Minibinder design against Pantoea GspS

The binder covers a mostly helical surface of GspS, a type II secretion system pilot lipoprotein from Pantoea. Alanine, leucine and aromatic side chains lie there among charged and polar ones, with a loop near the target's N-terminus to one side. All structures and binding effects described here are computed, and none has been measured.

Target sequence: MLLCHKIKATVILCSLILSGCETPRHDVPDSHTQRQQLAALIASANWLRDRCHRLDIPAQPKIIAHALAQAKEKGWEMKNIKPQKLQQDIQTRYQAISDDEMTTVNKCGALNRASAPFLQGINR

Starting binder, 93 residues: MSEEVKKLIEEIKKLKKEIIKEVSSSNYPSYLEDIIDFYLEILDYYLDKLEDILERGGDANSEEYKEVKRKYEEAYKDWKKFKEEIKELRKKQ

Backbone model:
Amino acid sequence: MLLCHKIKATVILCSLILSGCETPRHDVPDSHTQRQQLAALIASANWLRDRCHRLDIPAQPKIIAHALAQAKEKGWEMKNIKPQKLQQDIQTRYQAISDDEMTTVNKCGALNRASAPFLQGINR
Amino acid sequence: MSEEVKKLIEEIKKLKKEIIKEVSSSNYPSYLEDIIDFYLEILDYYLDKLEDILERGGDANSEEYKEVKRKYEEAYKDWKKFKEEIKELRKKQ
Repeated sequence: MLLCHKIKATVILCSLILSGCETPRHDVPDSHTQRQQLAALIASANWLRDRCHRLDIPAQPKIIAHALAQAKEKGWEMKNIKPQKLQQDIQTRYQAISDDEMTTVNKCGALNRASAPFLQGINR
Repeated sequence: MSEEVKKLIEEIKKLKKEIIKEVSSSNYPSYLEDIIDFYLEILDYYLDKLEDILERGGDANSEEYKEVKRKYEEAYKDWKKFKEEIKELRKKQ
């Protein structure tokens, strides 16, 4: 209503600005869900490198940077991703992958396919 | 506006429904579900960009459309491979 209370705010052009601010976009997940998804992706990449001979996958710091860049591209608020909590979630997810009853061969297959869209462009 | 852009939007919406049905009818480990949910978020982002293109009167000749289409086609191919591989693994159980 009072977006542009200054004299120019009553101009019709200010209405267009308000419309642009309301442009529809899908609801983003809450910060807990965002962190869980990123942690699963990062842990999966670590596991693929450690246990599935994916030596082309870089060390964790680069994986994390890649994941955060993708999250930023999706419009996620990076300040909602606390580094220490993300590290804890990565460790928890890595352990969950390791503890899963599936054979290593089947885990490698499933993780390779599931994480392929995420891993695109990770080396450049 | 552009029929090609609208057609891609409908295709992505159809893929989302397929993935949601697959996840809800399957008993994936939670780490795989989280990865698949991130993929759904990527598809939602593509839909937002395509809807924005239509809202601005754009069409299939824009560089933004071409980039989204290219990224989507690669992701779709990867999803198909994932679905086939998991289907084979489940036949053994």

The binder meets this surface with its second and third helices. Each candidate carries edits to the working design, the best binder so far, and is compared with it.

Y31E with K71E is predicted to destabilize the complex severely. The binder's Tyr31 lies against target Ala96, Ile97 and Leu111 and hydrogen bonds to Asp100, while its Lys71 grazes target Glu73. The candidate has no reliable pose. Both edits put an acid near a target acid, and one removes a ring from a nonpolar patch, so either could be responsible.

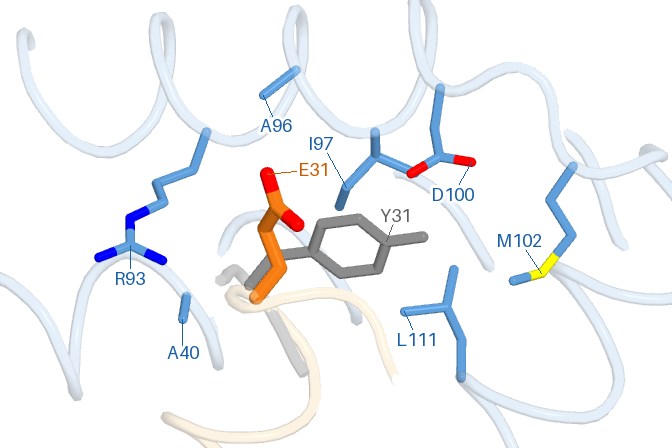
Y31E near target Ile97, Asp100 and Leu111, with the old side chain gray, the new one orange and target residues blue. Dashes in these pictures mark polar contacts in a single prediction; the text counts only contacts that most of the models share.

E55F is expected to hurt binding. Neither glutamate nor phenylalanine makes a lasting target contact at this second-helix position. The binder shifts, however, and its Glu41 and Asp48 lose contacts with target His26 and Arg25, respectively. The effect seems indirect.

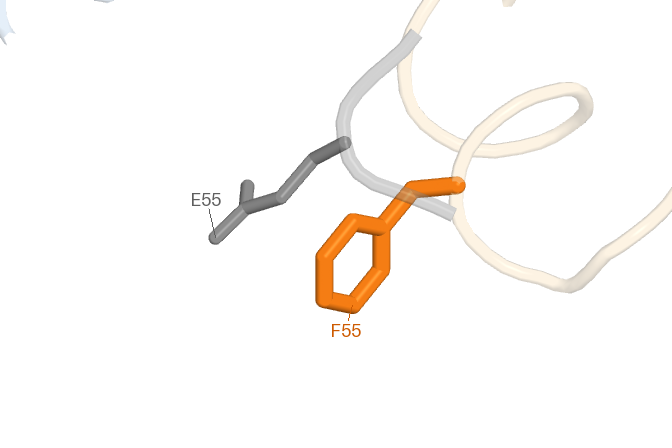
E55F, with the old binder laid onto the new pose and no target residue near enough to draw.

With Y45P and D48I, the binder is predicted to bind far worse. Its Tyr45 rests on target Glu73 and Lys74, and its Asp48 touches target Arg25 and hydrogen bonds to His26. No dependable pose remains. Proline probably disrupts the second helix, and isoleucine cannot supply the side-chain hydrogen bond.

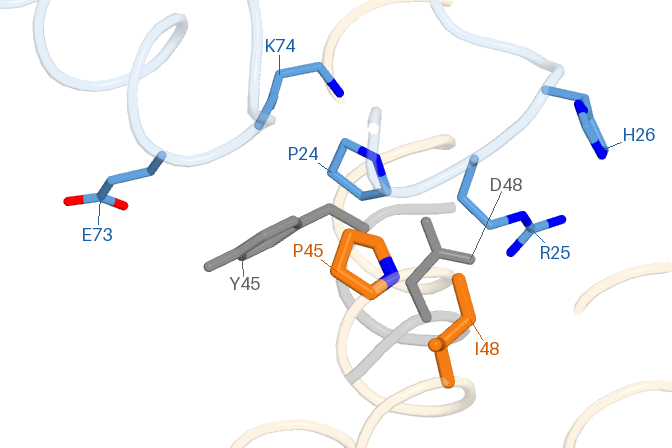
Y45P and D48I beside target Arg25, His26, Glu73 and Lys74.

P29L plus F82Y is expected to hurt badly. The binder's Pro29, in a loop, only brushes target Asp100, whereas its Phe82, on the third helix, sits against target Arg113 and Ala114. The new pose is too uncertain to separate a loosened loop from an added hydroxyl as causes.

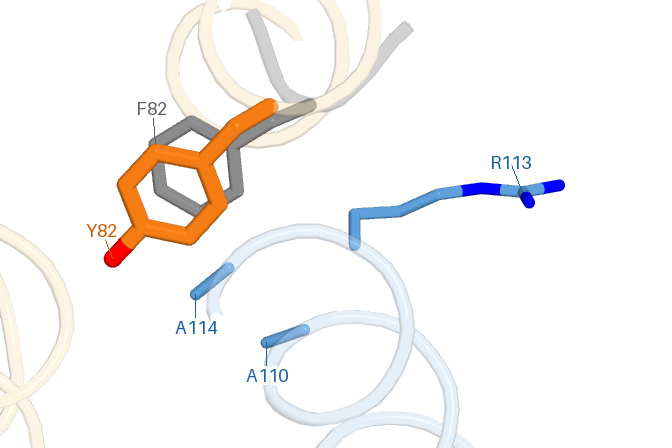
F82Y near target Ala110, Arg113 and Ala114, with the variant laid onto the earlier design's pose.

S30L leaves predicted binding about the same. The binder's Ser30, early in the second helix, hardly reaches target Arg93. Leucine settles against that arginine, but binder Phe38 loses contact with target Lys74, so the changes may cancel. The edit is not kept.

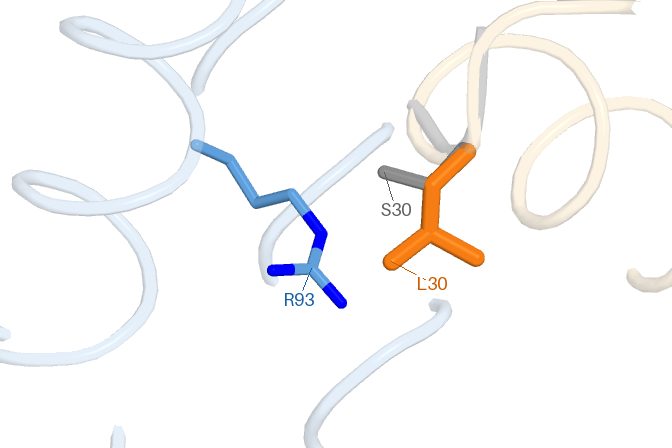
S30L next to target Arg93.

F38E together with E85K is predicted to destabilize the complex. The binder's Phe38 nestles among target Gln37, Leu41, Lys74 and Trp76, and its Glu85 touches target Gly109 and forms a salt bridge with Arg113. The candidate cannot be placed with confidence. A charge in a largely nonpolar site and a lysine facing an arginine are both plausible costs.

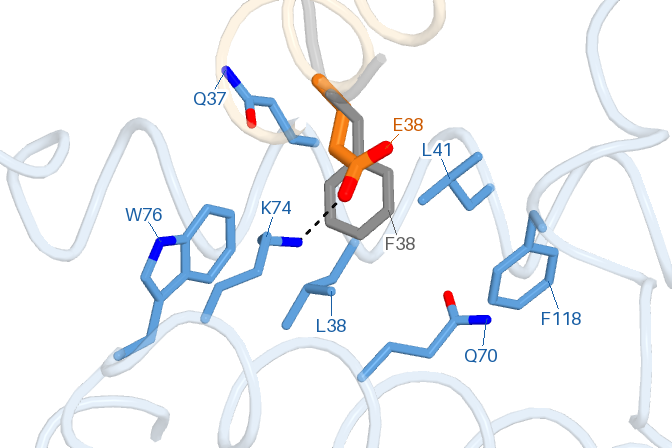
F38E among target Gln37, Leu41, Lys74 and Trp76.

A candidate carrying K71A and F82L is predicted to bind much worse, with no trustworthy pose. Alanine removes the binder's positive charge near target Glu73, and leucine replaces the flat ring against target Arg113 and Ala114 with a smaller, branched group.

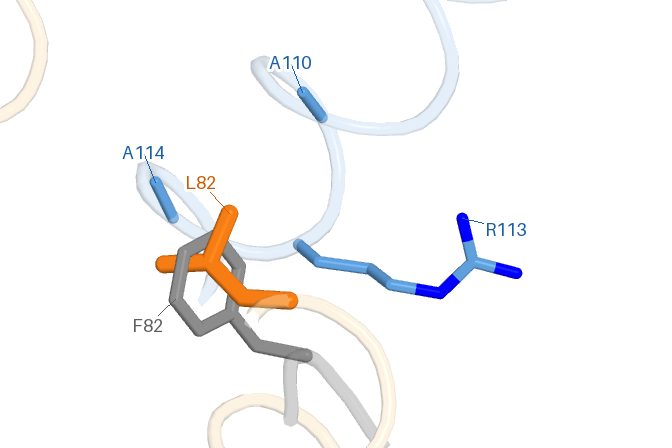
F82L beside target Ala110, Arg113 and Ala114.

F82L alone is expected to hurt. Leucine touches target Ala110 and Ala114 but gives up the ring's contact with Arg113. Binder Tyr31 also loses its hydrogen bond to target Asp100, and binder Asp34 leaves target Ala40. The ring appears to help seat the binder, and the heavier loss with K71A added suggests that binder Lys71 contributes too.

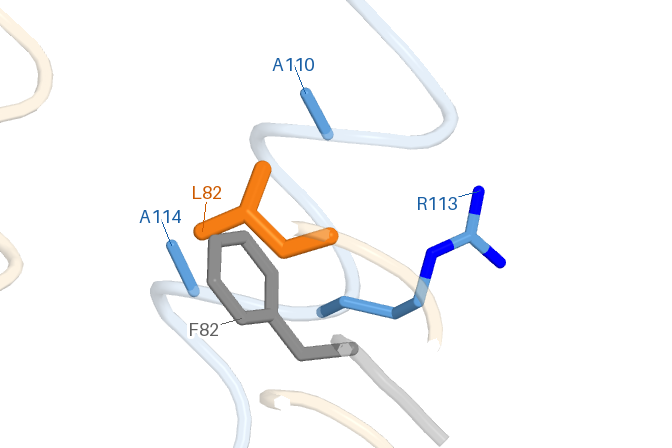
F82L on its own, with target Ala110, Arg113 and Ala114.

Y31P and D37F are predicted to destabilize the complex greatly, leaving its geometry uncertain. Proline removes both the binder tyrosine's packing and its hydrogen bond to target Asp100. Phenylalanine adds nonpolar bulk where binder Asp37 meets the polar target Gln37. Their separate effects are unknown.

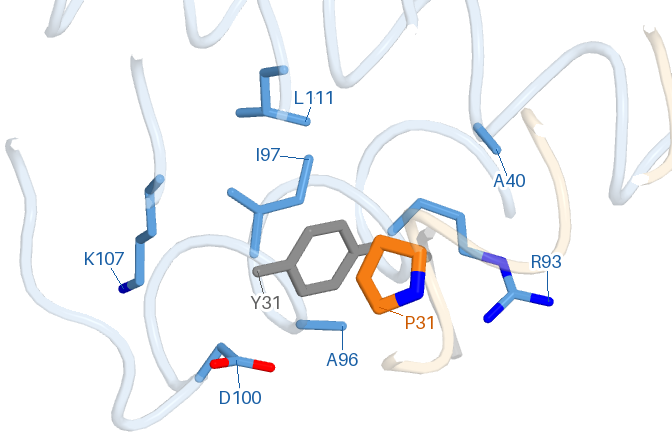
Y31P near target Ala96, Ile97, Asp100 and Leu111.

E41G with L89I is predicted to stabilize the complex. The binder's Glu41 hydrogen bonds to target His26 and touches Pro29 and Trp76, while glycine merely skims target Lys74. Isoleucine keeps leucine's contact with target Asn106. Binder Asp34 now reaches target Gln37, and the backbone of binder Phe38 hydrogen bonds to target Lys74. Removing the glutamate may let the helix settle closer, though neither edit is tested alone. Both enter the working design.

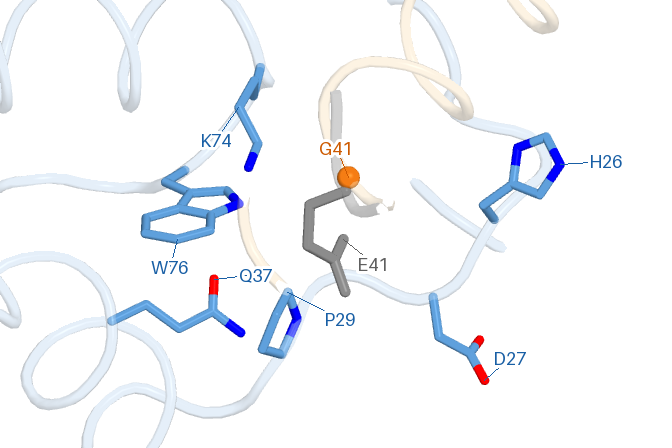
E41G near target His26, Pro29, Lys74 and Trp76.

On this new background, F82Y is predicted to bind worse. Where phenylalanine lies on target Arg113 and Ala114, tyrosine barely reaches Arg113. The binder moves, gaining contacts with target Met102, Arg93 and Ala110 but losing those with Ala40 and Gly109. The hydroxyl seems to fit poorly here, so phenylalanine appears to beat both a larger and a smaller replacement.

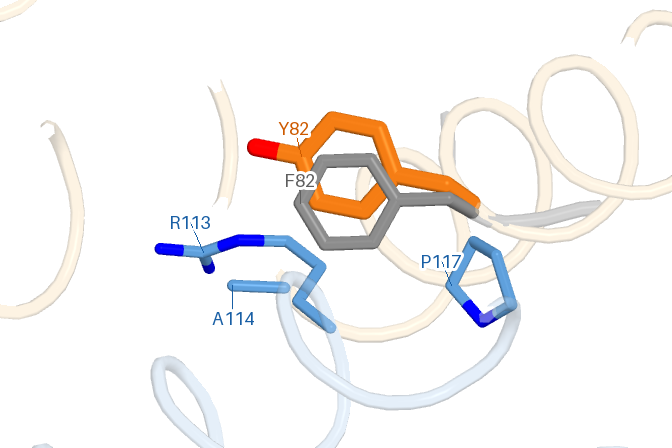
F82Y near target Arg113, Ala114 and Pro117, with the old binder laid onto the new pose.

Combining Y31T and F82L is expected to hurt greatly. Threonine keeps target Ile97 and picks up Ala40 and Arg93, but loses Leu111 and the hydrogen bond to Asp100. Leucine retains only target Ala114. The pose shifts, and binder Asp52 loses a salt bridge with target Arg25. Since F82L is unfavorable alone in the starting design, the threonine probably explains only part of the loss.

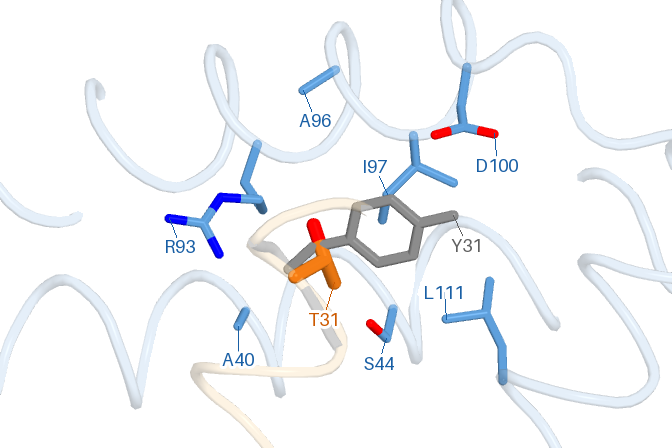
Y31T among target Ala40, Arg93, Ile97, Asp100 and Leu111.

Y45K with E55L is predicted to bind far worse. The binder's Tyr45 rests on target Glu73, whereas lysine only grazes target Lys74, a like charge. Binder Glu55 pairs with target Arg25 in the working design, which leucine cannot do. Binder Asp48 and Lys71 also lose their bonds to target His26 and Glu73, suggesting that this whole end of the interface loosens.

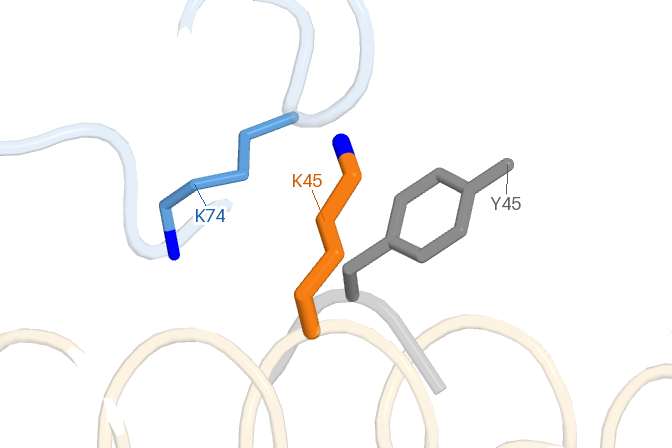
Y45K beside target Lys74, with the old binder laid onto the new pose.

The pair D48N and E55D is predicted to destabilize the complex. Asparagine trades binder Asp48's hydrogen bond to target His26 for glancing contacts with Pro24 and His26, and the shorter acid at 55 loses the salt bridge to target Arg25. New contacts with target Gln120 and Arg113 apparently do not make up for a weaker hold on this loop.

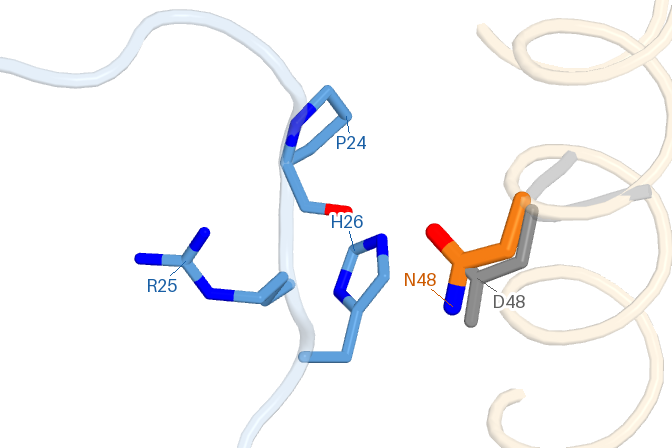
D48N near target Pro24, Arg25 and His26.

D37S plus D44L is expected to hurt substantially. Locally little changes: serine brushes target Gln37 and leucine rests on target His26, as the aspartates do. Binder Tyr39 gains hydrogen bonds to the target backbone at Ala114 and Phe118, but binder Tyr31 and Asp48 lose theirs to target Asp100 and His26. Those indirect losses may outweigh the gains.

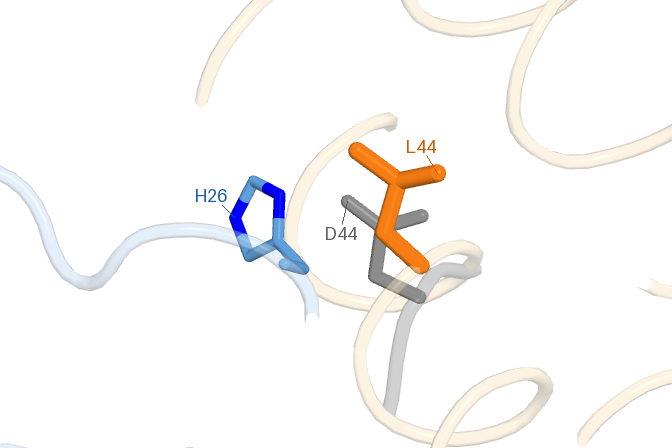
D44L against target His26.

With I42S and E55D, the binder is predicted to bind better. Its Ile42 scarcely touches target Lys74, while serine hydrogen bonds to it, a good match for a lysine's polar tip. Asp55 again lacks the salt bridge to target Arg25, and binder Lys81 gains contact with target Arg113. The new hydrogen bond is a likely reason, although I42S is not tested alone. E55D is evidently tolerable here, which points toward D48N in the earlier pairing. Both edits join the working design.

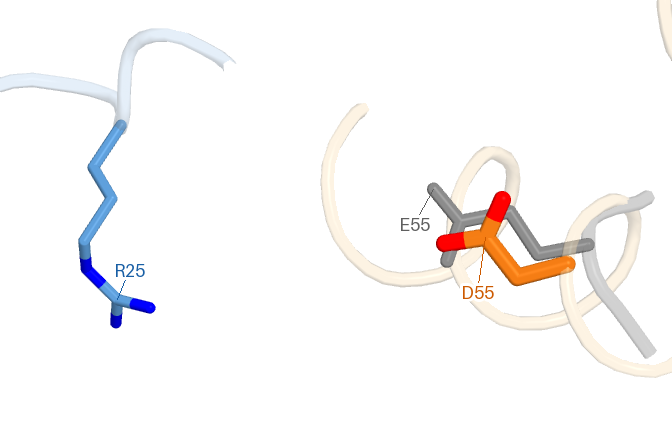
E55D near target Arg25.

L32H with D44L is predicted to destabilize the complex strongly. The binder's Leu32 lightly touches target Ala110, Leu111 and Ala114, while histidine presses on them and hydrogen bonds to the Ala110 backbone. Leu44 keeps the aspartate's contact with target His26. The binder shifts, however, so that its Tyr31 loses target Leu111 and the bond to Asp100, and its Tyr45 leaves target Glu73. Both candidates with D44L fare poorly, making that edit a suspect without isolating it.

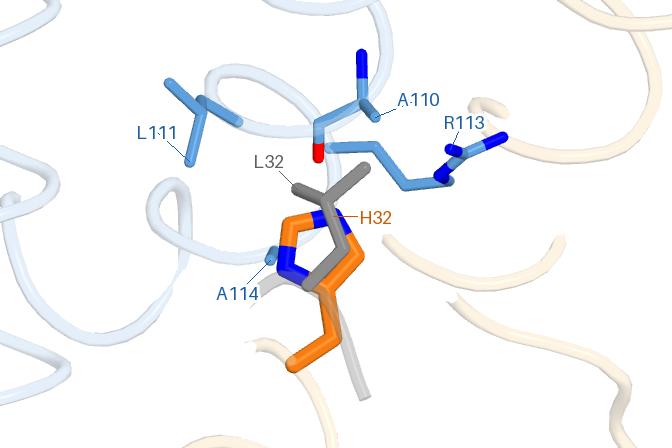
L32H beside target Ala110, Leu111 and Ala114.

Y39N is expected to help. The binder's Tyr39 lies against target Pro117, and asparagine keeps that contact while adding a hydrogen bond to the backbone of target Ala114. Binder Ser30 also gains a hydrogen bond to target Arg93. The compact amide probably reaches the backbone without disturbing neighboring contacts. The edit is kept.

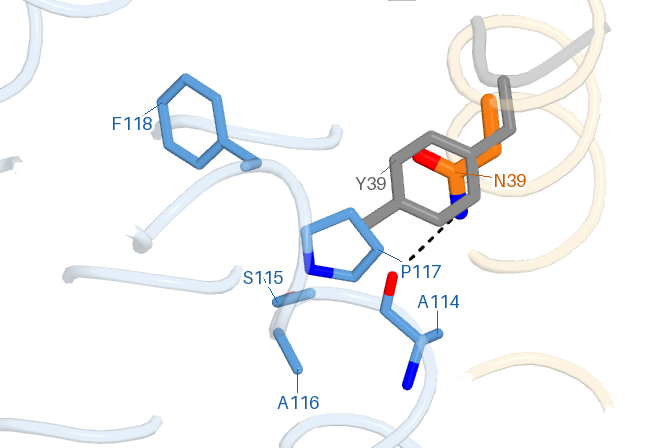
Y39N near target Ala114, Ala116, Pro117 and Phe118.

The best design overall carries Y39N, E41G, I42S, E55D and L89I. It is predicted to bind far better than the starting binder, with a confidently modelled interface in which its Asp55 does reach target Arg25.

Final binder: MSEEVKKLIEEIKKLKKEIIKEVSSSNYPSYLEDIIDFNLGSLDYYLDKLEDILDRGGDANSEEYKEVKRKYEEAYKDWKKFKEEIKEIRKKQ

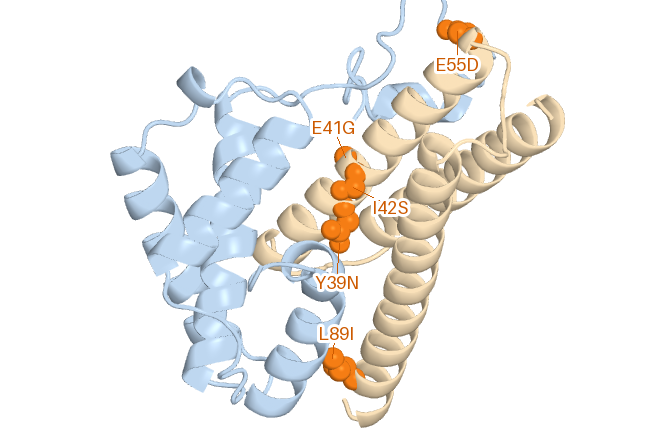
The whole final complex, with the target pale blue, the binder pale orange and side chains that differ from the start as orange spheres.

The predictions favor a binder that keeps its aromatic contacts. The clearest case is Phe82 against target Arg113 and Ala114, where leucine and tyrosine each do worse. Binder Tyr31 covers target Ile97 and Leu111 while bonding to Asp100, Phe38 sits by target Leu41 and Trp76, and Tyr45 rests on target Glu73, though these three are only changed alongside other edits. The untested binder Ile35 adds nonpolar packing on target Ala40, Leu41 and Ala114.

Along the second helix, the predictions favor small side chains: Asn39 bonding to the target backbone and, with less certainty, Gly41 and Ser42 near target Lys74. Binder acids at 44, 48, 52 and 55 suit the target's Arg25 and His26 loop, while binder Asp34 and Lys71 pair with target Arg93 and Glu73. The predictions argue against prolines in the contacting helix, charges in place of aromatic rings and nonpolar replacements for the loop-facing acids. They also warn against gaining a local contact at the cost of displacing Tyr31 or Phe82.